# Shaping a minibinder for a DUF2470 protein, swap by swap

The target is a DUF2470 domain-containing protein from Coriobacteriia.

Target sequence: MTNERKRRGTMDRETSNAAAPDAVEAVVKRLNANHANTLALCAVLSVCEARMPYREAEALIDARPELRLSTQNAHALVRIMIDCGGVEAVEVSEPDCAPDAQPEDMPVGYTVETTAAGRAALERFEPTRRFAETLRDEPAGYAHVYAAVLALCAENGGATKTAIERALSGDEALSAPKQVYPSHFISKLETVGGLAWDGSWKTTEPGRQMLAMVG

Starting minibinder: SRRRRIRELEEEVEELFQQAGEALYENRFIMREKFADFGDEEAEFLQEFERIKKAANAARYEGSEEAYRRIRRELRRLLRRLRRFRRRMLREI

Structure prediction before any mutation:
């Protein structure tokens, strides 16, 4: 168990033990670089946890609701995770060593798999952990507002923005110490993965866990 | 050559995706201060952007110059509509 990984080459990413801390931080930094893409990039890491053909990964990622918020398409998101070391791409096609192949293209023959660094980084973005951080950074009086929104959106197939506004009407947490609108809570919950829009605002499975934390 | 034109189109399409995505994100940011409003127009922009993302994935595997030119046209049109919508929203503030 004393094998040391002091050198890196194209094959050293197959080490099965633990991700180096610097490699994990590189992925975390990229996941945080643009908040609009954080959930979509996490979906890339999640989809690719089992090695699969690149085209199959793109189709699965495109189907994820997290892509709705992203500023990038699935291809670009996968490239971002490859470039930062969160996903590994391995060429699988052989005998087609055709000289006219375009190496910089992402051919259908590549497979992708989330690296150990990508897996460790993904754990840092676990939805309930992110929600706990949000609660710590905000006034304590906001917790019951989050609970009210999560509970409302978990019932009857979800809630419209208007229904949420009506449910929060008159709540003192929204006016003291400063004015805060219901949209603040909807946006924060969407960002950490507690709410999703599907014809109405709906509490997700992580959102139900968040509700248990505050309700 | 044809390969060069396709590569240039692909690069341009990726840049337009980033610009359109940023425009969508900024529209949501502006509305955040008043209310997180997913009115019909913004929902339609999000749906159109999602449709174009899927079409661009298909175009990449086709490798067709015409497919890329179509995606470019659609993204340029979407971006113009997003910028016009933003200007309208800012005037109403």
């Amino acid at each position: 168990m004393t094998n040391e990984r002091k050198r890196r080459g194209t094959m050293d990413r197959e080490t099965s033990n633990a991700a180096a801390p610097d490699a994990v931080e590189a992925v975390v930094k990229r996941l945080n670089a643009n908040h609009a893409n954080t959930l979509a990039l996490c979906a890339v890491l999640s989809v690719c946890e089992a090695r699969m053909p690149y085209r199959e990964a793109e189709a699965l990622i495109d189907a994820r609701p997290e892509l709705r918020l992203s500023t990038q398409n699935a291809h670009a998101l996968v490239r971002i995770m490859i470039d930062c070391g969160g996903v590994e791409a391995v060429e699988v096609s052989e005998p087609d060593c055709a000289p006219d192949a375009q190496p910089e293209d992402m051919p259908v023959g590549y497979t992708v798999e989330t690296t150990a660094a990508g897996r460790a980084a993904l754990e840092r973005f676990e939805p309930t952990r992110r929600f706990a951080e949000t609660l710590r950074d905000e006034p304590a009086g906001y917790a019951h507002v989050y609970a009210a929104v999560l509970a409302l959106c978990a019932e009857n197939g979800g809630a419209t923005k208007t229904a949420i506004e009506r449910a929060l009407s008159g709540d003192e947490a929204l006016s003291a110490p400063k004015q805060v609108y219901p949209s603040h809570f909807i946006s924060k919950l969407e960002t950490v993965g507690g709410l999703a829009w599907d014809g109405s605002w709906k509490t997700t499975e992580p959102g139900r866990q968040m509700l248990a934390m505050v309700g | 050559s044809r390969r060069r034109r396709i590569r240039e189109l692909e690069e341009e399409v990726e840049e337009l995706f980033q610009q359109a995505g940023e425009a969508l994100y900024e529209n949501r940011f502006i509305m955040r201060e008043k209310f997180a409003d997913f009115g019909d127009e913004e929902a339609e922009f999000l749906q159109e952007f999602e449709r174009i993302k899927k079409a661009a994935n298909a175009a990449r595997y086709e490798g067709s110059e015409e497919a890329y030119r179509r995606i470019r046209r659609e993204l340029r049109r979407l971006l113009r509509r997003l910028r016009r919508f933003r200007r309208r929203m800012l005037r109403e503030i």

Every structure and binding outcome here is a computer prediction, with nothing measured in the lab.

## 1. E22→Q, K34→L and A36→G

Together, these swaps are predicted to make the starting design bind far better. All three sites only graze the target, before and after, but the binder's F38 now settles against target K161, I164 and E165. Flexible glycine may let the binder's loop fit more closely, though its share cannot be separated out. This candidate becomes the working design.

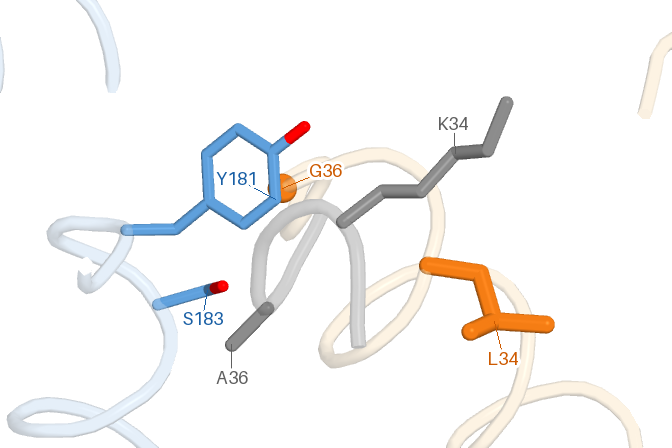
A36→G and K34→L near target Y181 and S183, with the old binder overlaid on the new pose, old side chains gray, new ones orange and target residues blue. Each close-up shows one of several predicted models, with close polar atoms joined by dashes; the description keeps to bonds found in a majority of the models.

## 2. F17→Q and A43→E

This pair is expected to help, and both swaps are kept. On the binder's second helix, A43 simply rested against target W197. Glutamate keeps that contact, hydrogen bonds to W197 and pairs its negative charge with target R68. On the first helix, Q17 sits only loosely against the target, as F17 did.

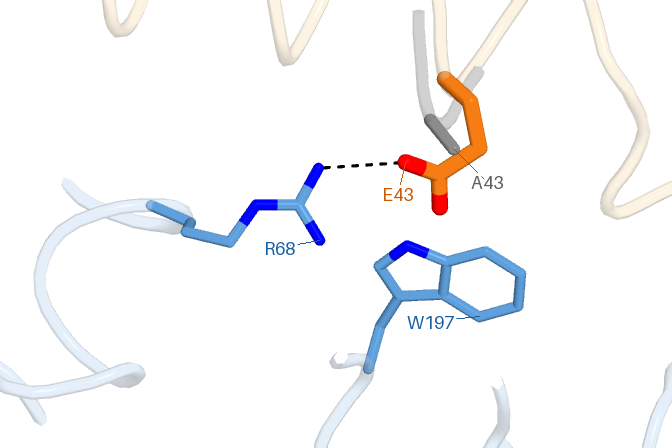
A43→E beside target R68 and W197.

## 3. Q18→E, F49→P and K53→E

Predicted binding is about the same, so the working design stands. Binder E18 gains a salt bridge to target R30, and P49 keeps the old phenylalanine's contact with target T71. Binder E53 gives up lysine's hydrogen bonds and approaches the like-charged target D62. Gains and losses may cancel in the shifted pose.

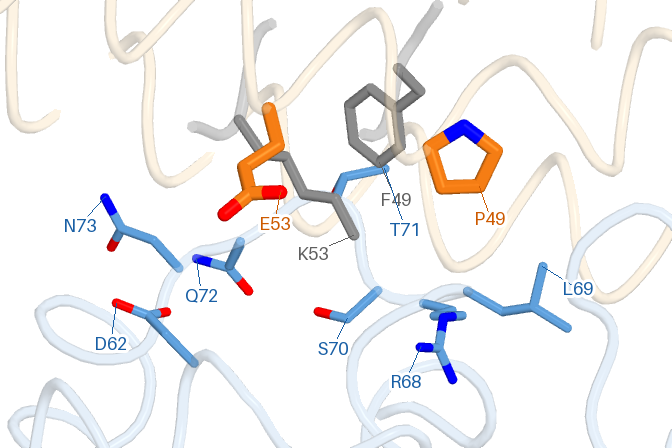
K53→E and F49→P with target D62 and R68 through N73.

## 4. Q18→Y, Q47→N and R60→Y

This candidate is predicted to bind better and becomes the working design. Where binder Q18 hydrogen bonded to target T71 and Q72, tyrosine lies against both and bonds to target N34. Binder Y60 stays against target H75 but loses arginine's salt bridge to E58, while N47 has no stable partner. Closer packing along the first helix may outweigh the losses.

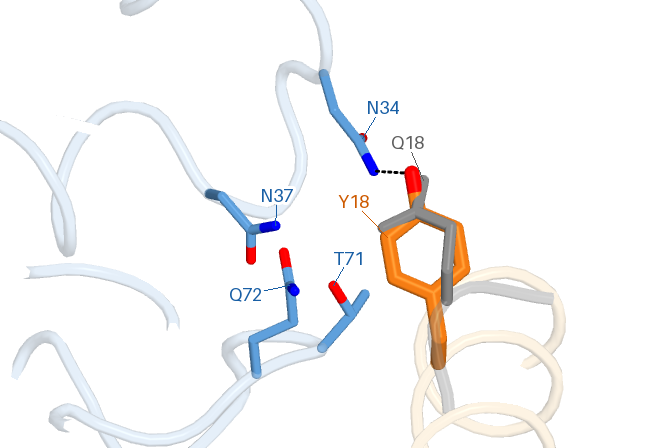
Q18→Y among target N34, N37, T71 and Q72.

## 5. R3→A, Y18→W and G36→A

These swaps are expected to hurt badly and are dropped. Binder position 3 makes no lasting contact either way. Tryptophan lacks tyrosine's hydroxyl and loses the bond to target N34, while alanine makes the binder's loop less flexible. Either could contribute to the shift in pose.

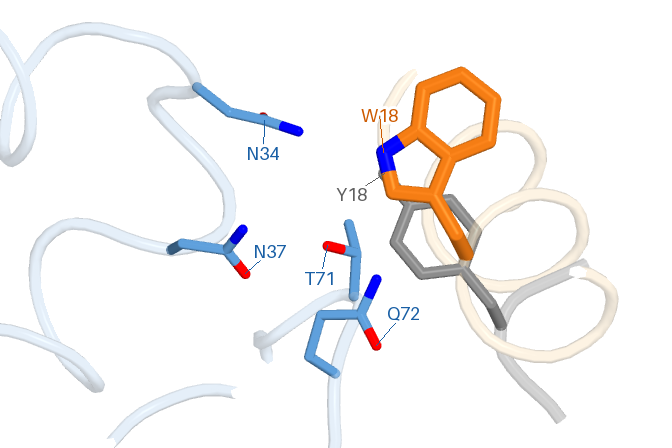
Y18→W among target N34, N37, T71 and Q72.

## 6. R32→A

With this lone swap, the design is predicted to bind far worse, so arginine stays. Alanine preserves the backbone hydrogen bond to target S183 but cannot form the salt bridge to target E190. Binder Q17 and Y18 also lose hydrogen bonds, suggesting that the long side chain helps seat the whole first helix.

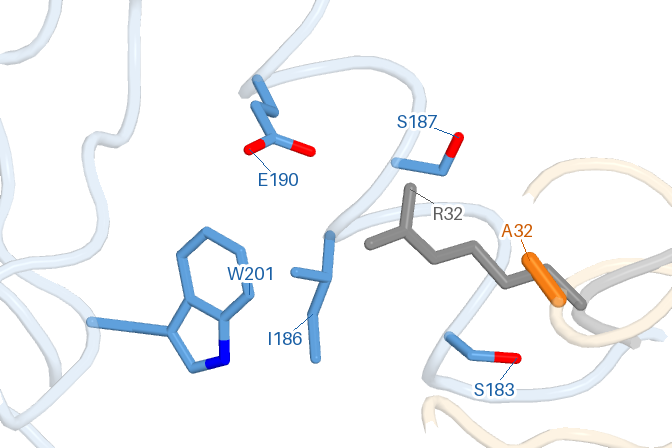
R32→A near target S183, S187 and E190.

## 7. E43→F, Y60→R and Y61→S

Little change in binding is expected, and none of these is kept. Binder F43 packs against target W197 and W201. Binder R60 restores a salt bridge to target E58, just as S61 gives up tyrosine's hydrogen bond to that residue, plausibly an even trade.

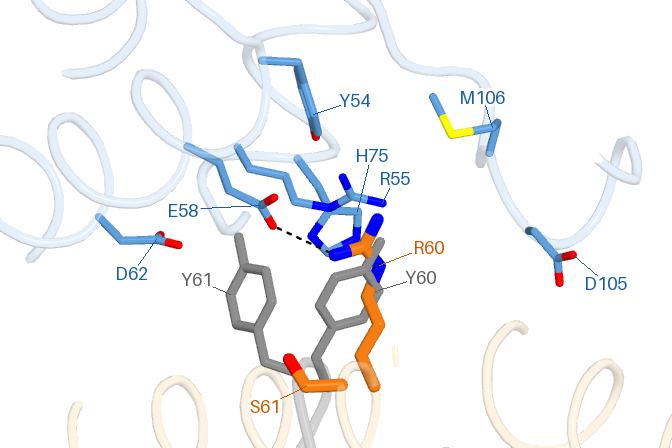
Y60→R and Y61→S near target R55, E58, D62 and H75.

## 8. G21→L, Y25→F and Y60→F

The candidate is predicted to bind far worse and is discarded. Leucine adds bulk against target A36, S70 and T71, and the pose moves. Binder F25 loses the hold tyrosine had on target H35 and A36, while F60 still meets target H75. Crowding at binder position 21 is one possible cause, and the missing hydroxyls are another.

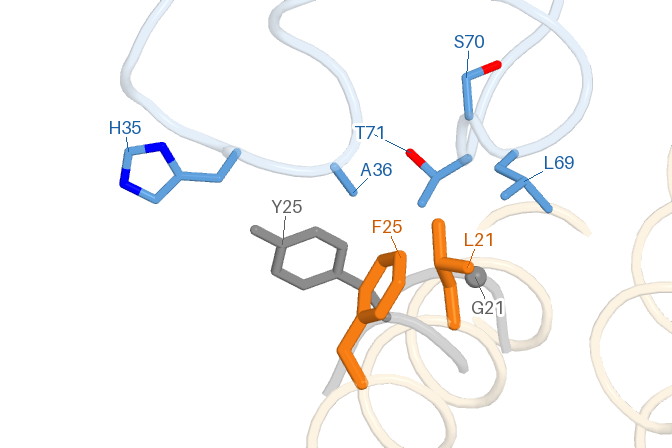
G21→L and Y25→F near target H35, A36, S70 and T71.

## 9. F35→P

Proline here is expected to hurt severely, so F35 remains. The phenylalanine only brushes target Y181, and losing that touch hardly explains the result. Proline may instead distort the end of the first helix, which would fit the loss of the nearby salt bridge between binder D37 and target K161.

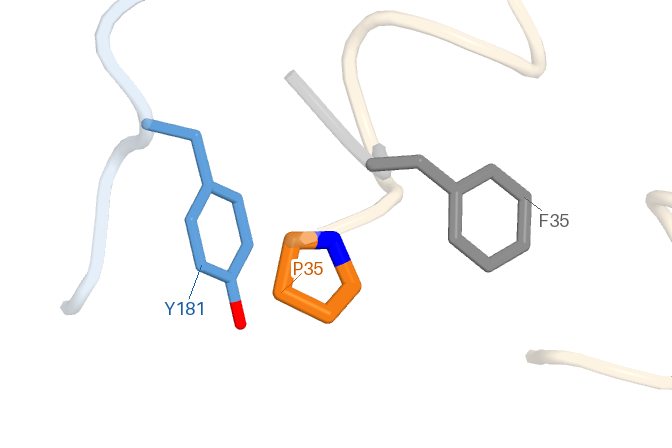
F35→P beside target Y181, with the old binder overlaid on the new pose.

## 10. R3→W, K53→S and Y60→Q

This combination is predicted to bind far worse and is set aside. Serine appears too short to replace lysine's hydrogen bond to the backbone of target L67, and glutamine loses the ring's packing against target H75. Binder position 3 still has no regular contact, making the other two swaps likelier causes.

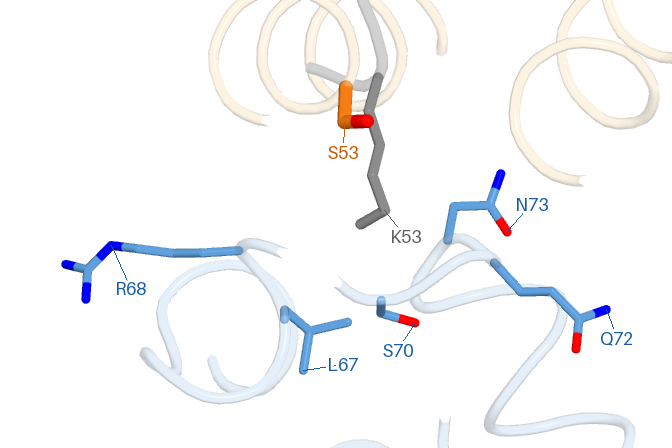
K53→S near target L67, S70 and N73.

## 11. Y18→Q and Y61→L

The expected effect is roughly neutral, and the working design keeps both tyrosines. Binder Q18 hydrogen bonds to target T71 in place of N34, while L61 leaves target E58 for R55. New contacts elsewhere, including a salt bridge from binder E14 to target R79, may compensate.

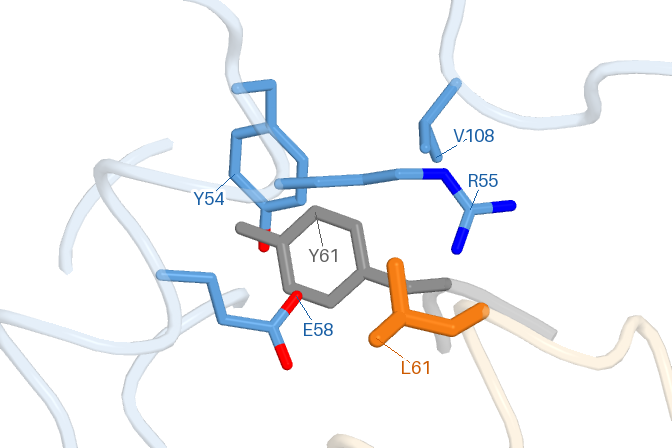
Y61→L near target R55 and E58, with the old binder overlaid on the new pose.

## 12. E50→V

This single swap is expected to help and joins the working design. Both side chains lie against target R68, but glutamate formed no salt bridge there, so a compact nonpolar group may suit the spot better. Binder G36 and D37 gain hydrogen bonds to target S183. Binder R32 loses its salt bridge to target E190, so that pairing appears dispensable here.

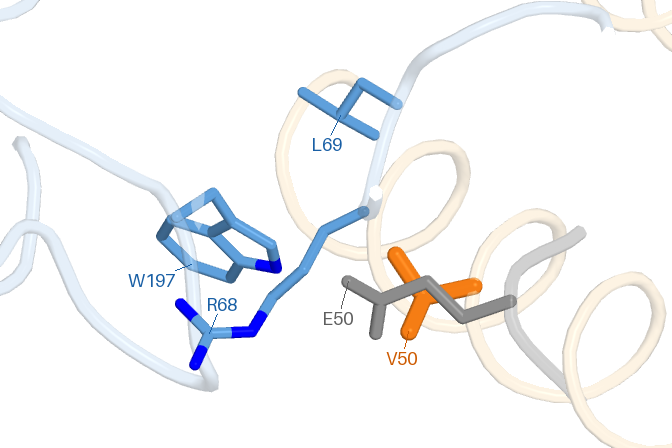
E50→V beside target R68, L69 and W197.

## 13. D37→E, E42→W and E43→M

The resulting design is predicted to bind far worse and goes no further. All three original binder residues engage target K161, with D37 and E42 forming salt bridges. None of the replacements does, and the pose shifts. Even E37 loses contact despite keeping its charge, hinting that placement matters too.

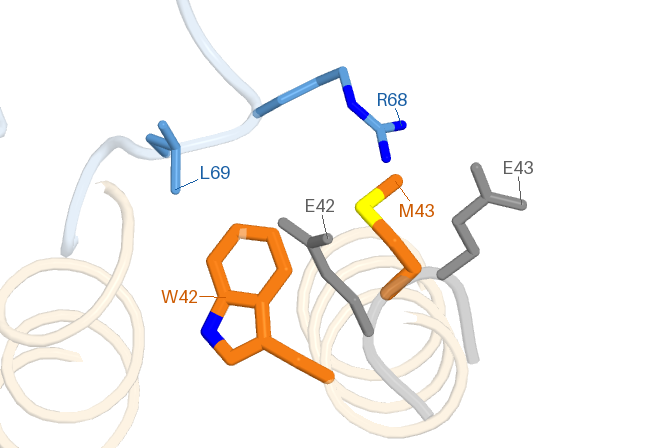
E43→M and E42→W near target R68 and L69, with the old binder overlaid on the new pose.

## 14. L46→H

Histidine is expected to hurt greatly, so leucine is retained. Binder L46 nestles among target L69, W197 and W201, whereas H46 keeps only L69 as the binder repositions. A polar ring probably fits this hydrophobic patch poorly.

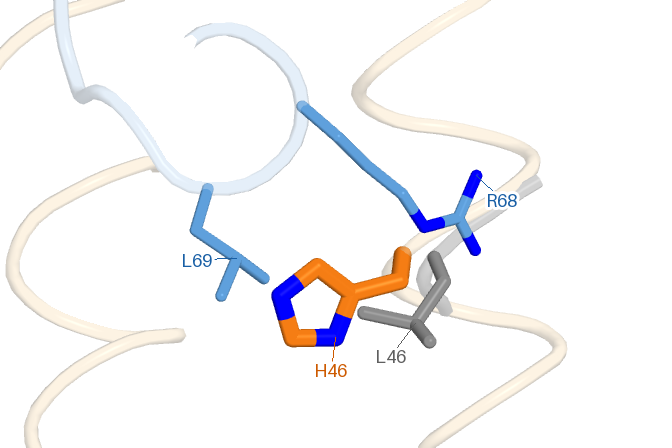
L46→H near target R68 and L69, with the old binder overlaid on the new pose.

## 15. E14→T and N47→L

With this pair, the binder is predicted to bind far worse, and neither swap is kept. In the working design, E14 hydrogen bonds to target H75, and N47 by now bonds to target W197. Threonine is shorter, and leucine has no polar group. Both bonds vanish, which may explain the altered pose.

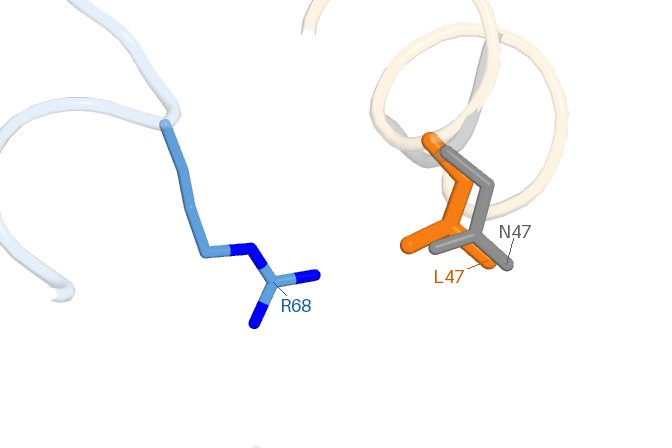
N47→L near target R68, with the old binder overlaid on the new pose.

## 16. L46→Y, N47→L and K53→L

These swaps are expected to hurt heavily and are left behind. No reliable pose emerges, so the new contacts are unknown. The swaps may disturb two anchors at once: binder L46 and N47 at target W197, and binder K53 at the backbone of target L67 and S70.

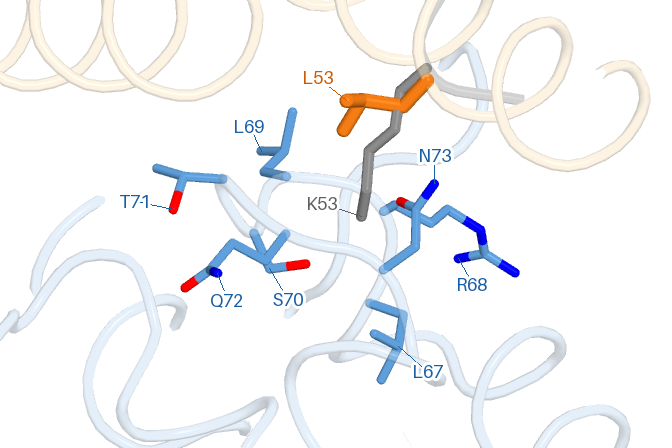
K53→L beside target L67 through N73, with the variant overlaid on the earlier design's pose.

## 17. Q17→R, Y18→E and F35→I

This candidate is predicted to bind worse and is not adopted. Binder R17 loses glutamine's hydrogen bonds to target T71 and N73, and E18 loses tyrosine's bond to target N34. Binder position 35 skims target Y181 either way, so the lost bonds offer the simpler explanation.

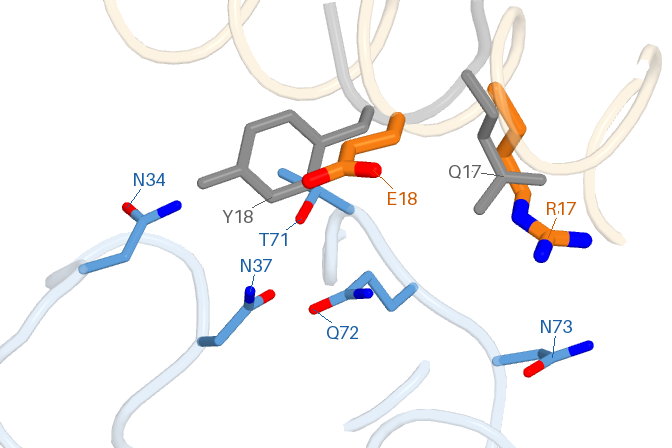
Y18→E and Q17→R near target N34, T71, Q72 and N73.

## What this target wants from a binder

The best design is candidate 12, predicted to bind far better than the start and with a confidently modelled interface. It carries F17→Q, Q18→Y, E22→Q, K34→L, A36→G, A43→E, Q47→N, E50→V and R60→Y.

Final sequence: SRRRRIRELEEEVEELQYQAGQALYENRFIMRELFGDFGDEEEEFLNEFVRIKKAANAAYYEGSEEAYRRIRRELRRLLRRLRRFRRRMLREI

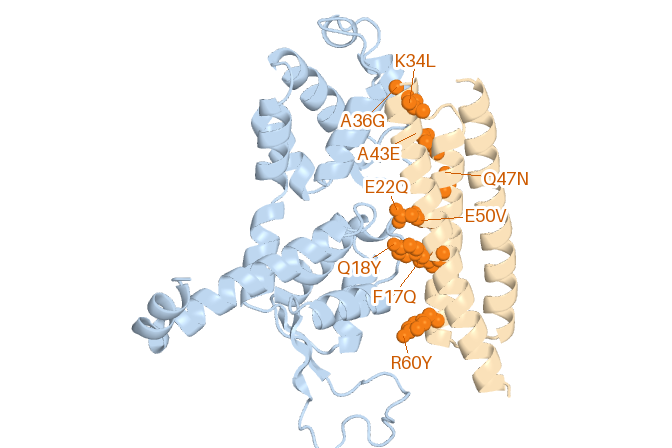
The final complex, with the target pale blue, the binder pale orange and side chains that differ from the start as orange spheres.

Single swaps give the clearest guidance. The predictions favor nonpolar side chains on the binder's second helix, with L46 against target L69, W197 and W201, and V50 against target R68. On the first helix, they favor the long arginine at 32, near target S183 and S187.

Grouped swaps give less certain support to a flexible glycine at binder position 36 and acidic residues at 37, 42 and 43 around target K161. They also favor hydrogen-bonding side chains at binder positions 14, 17, 18, 47 and 53, and tyrosine at 25. There is some latitude, since certain combinations changing 18, 43, 49, 53, 60 or 61 leave predicted binding about level.

The predictions argue against alanine at binder position 32, proline at 35 and histidine at 46. More tentatively, they discourage bulk at 21, leucine at 47 and breaking up the acidic cluster that holds target K161.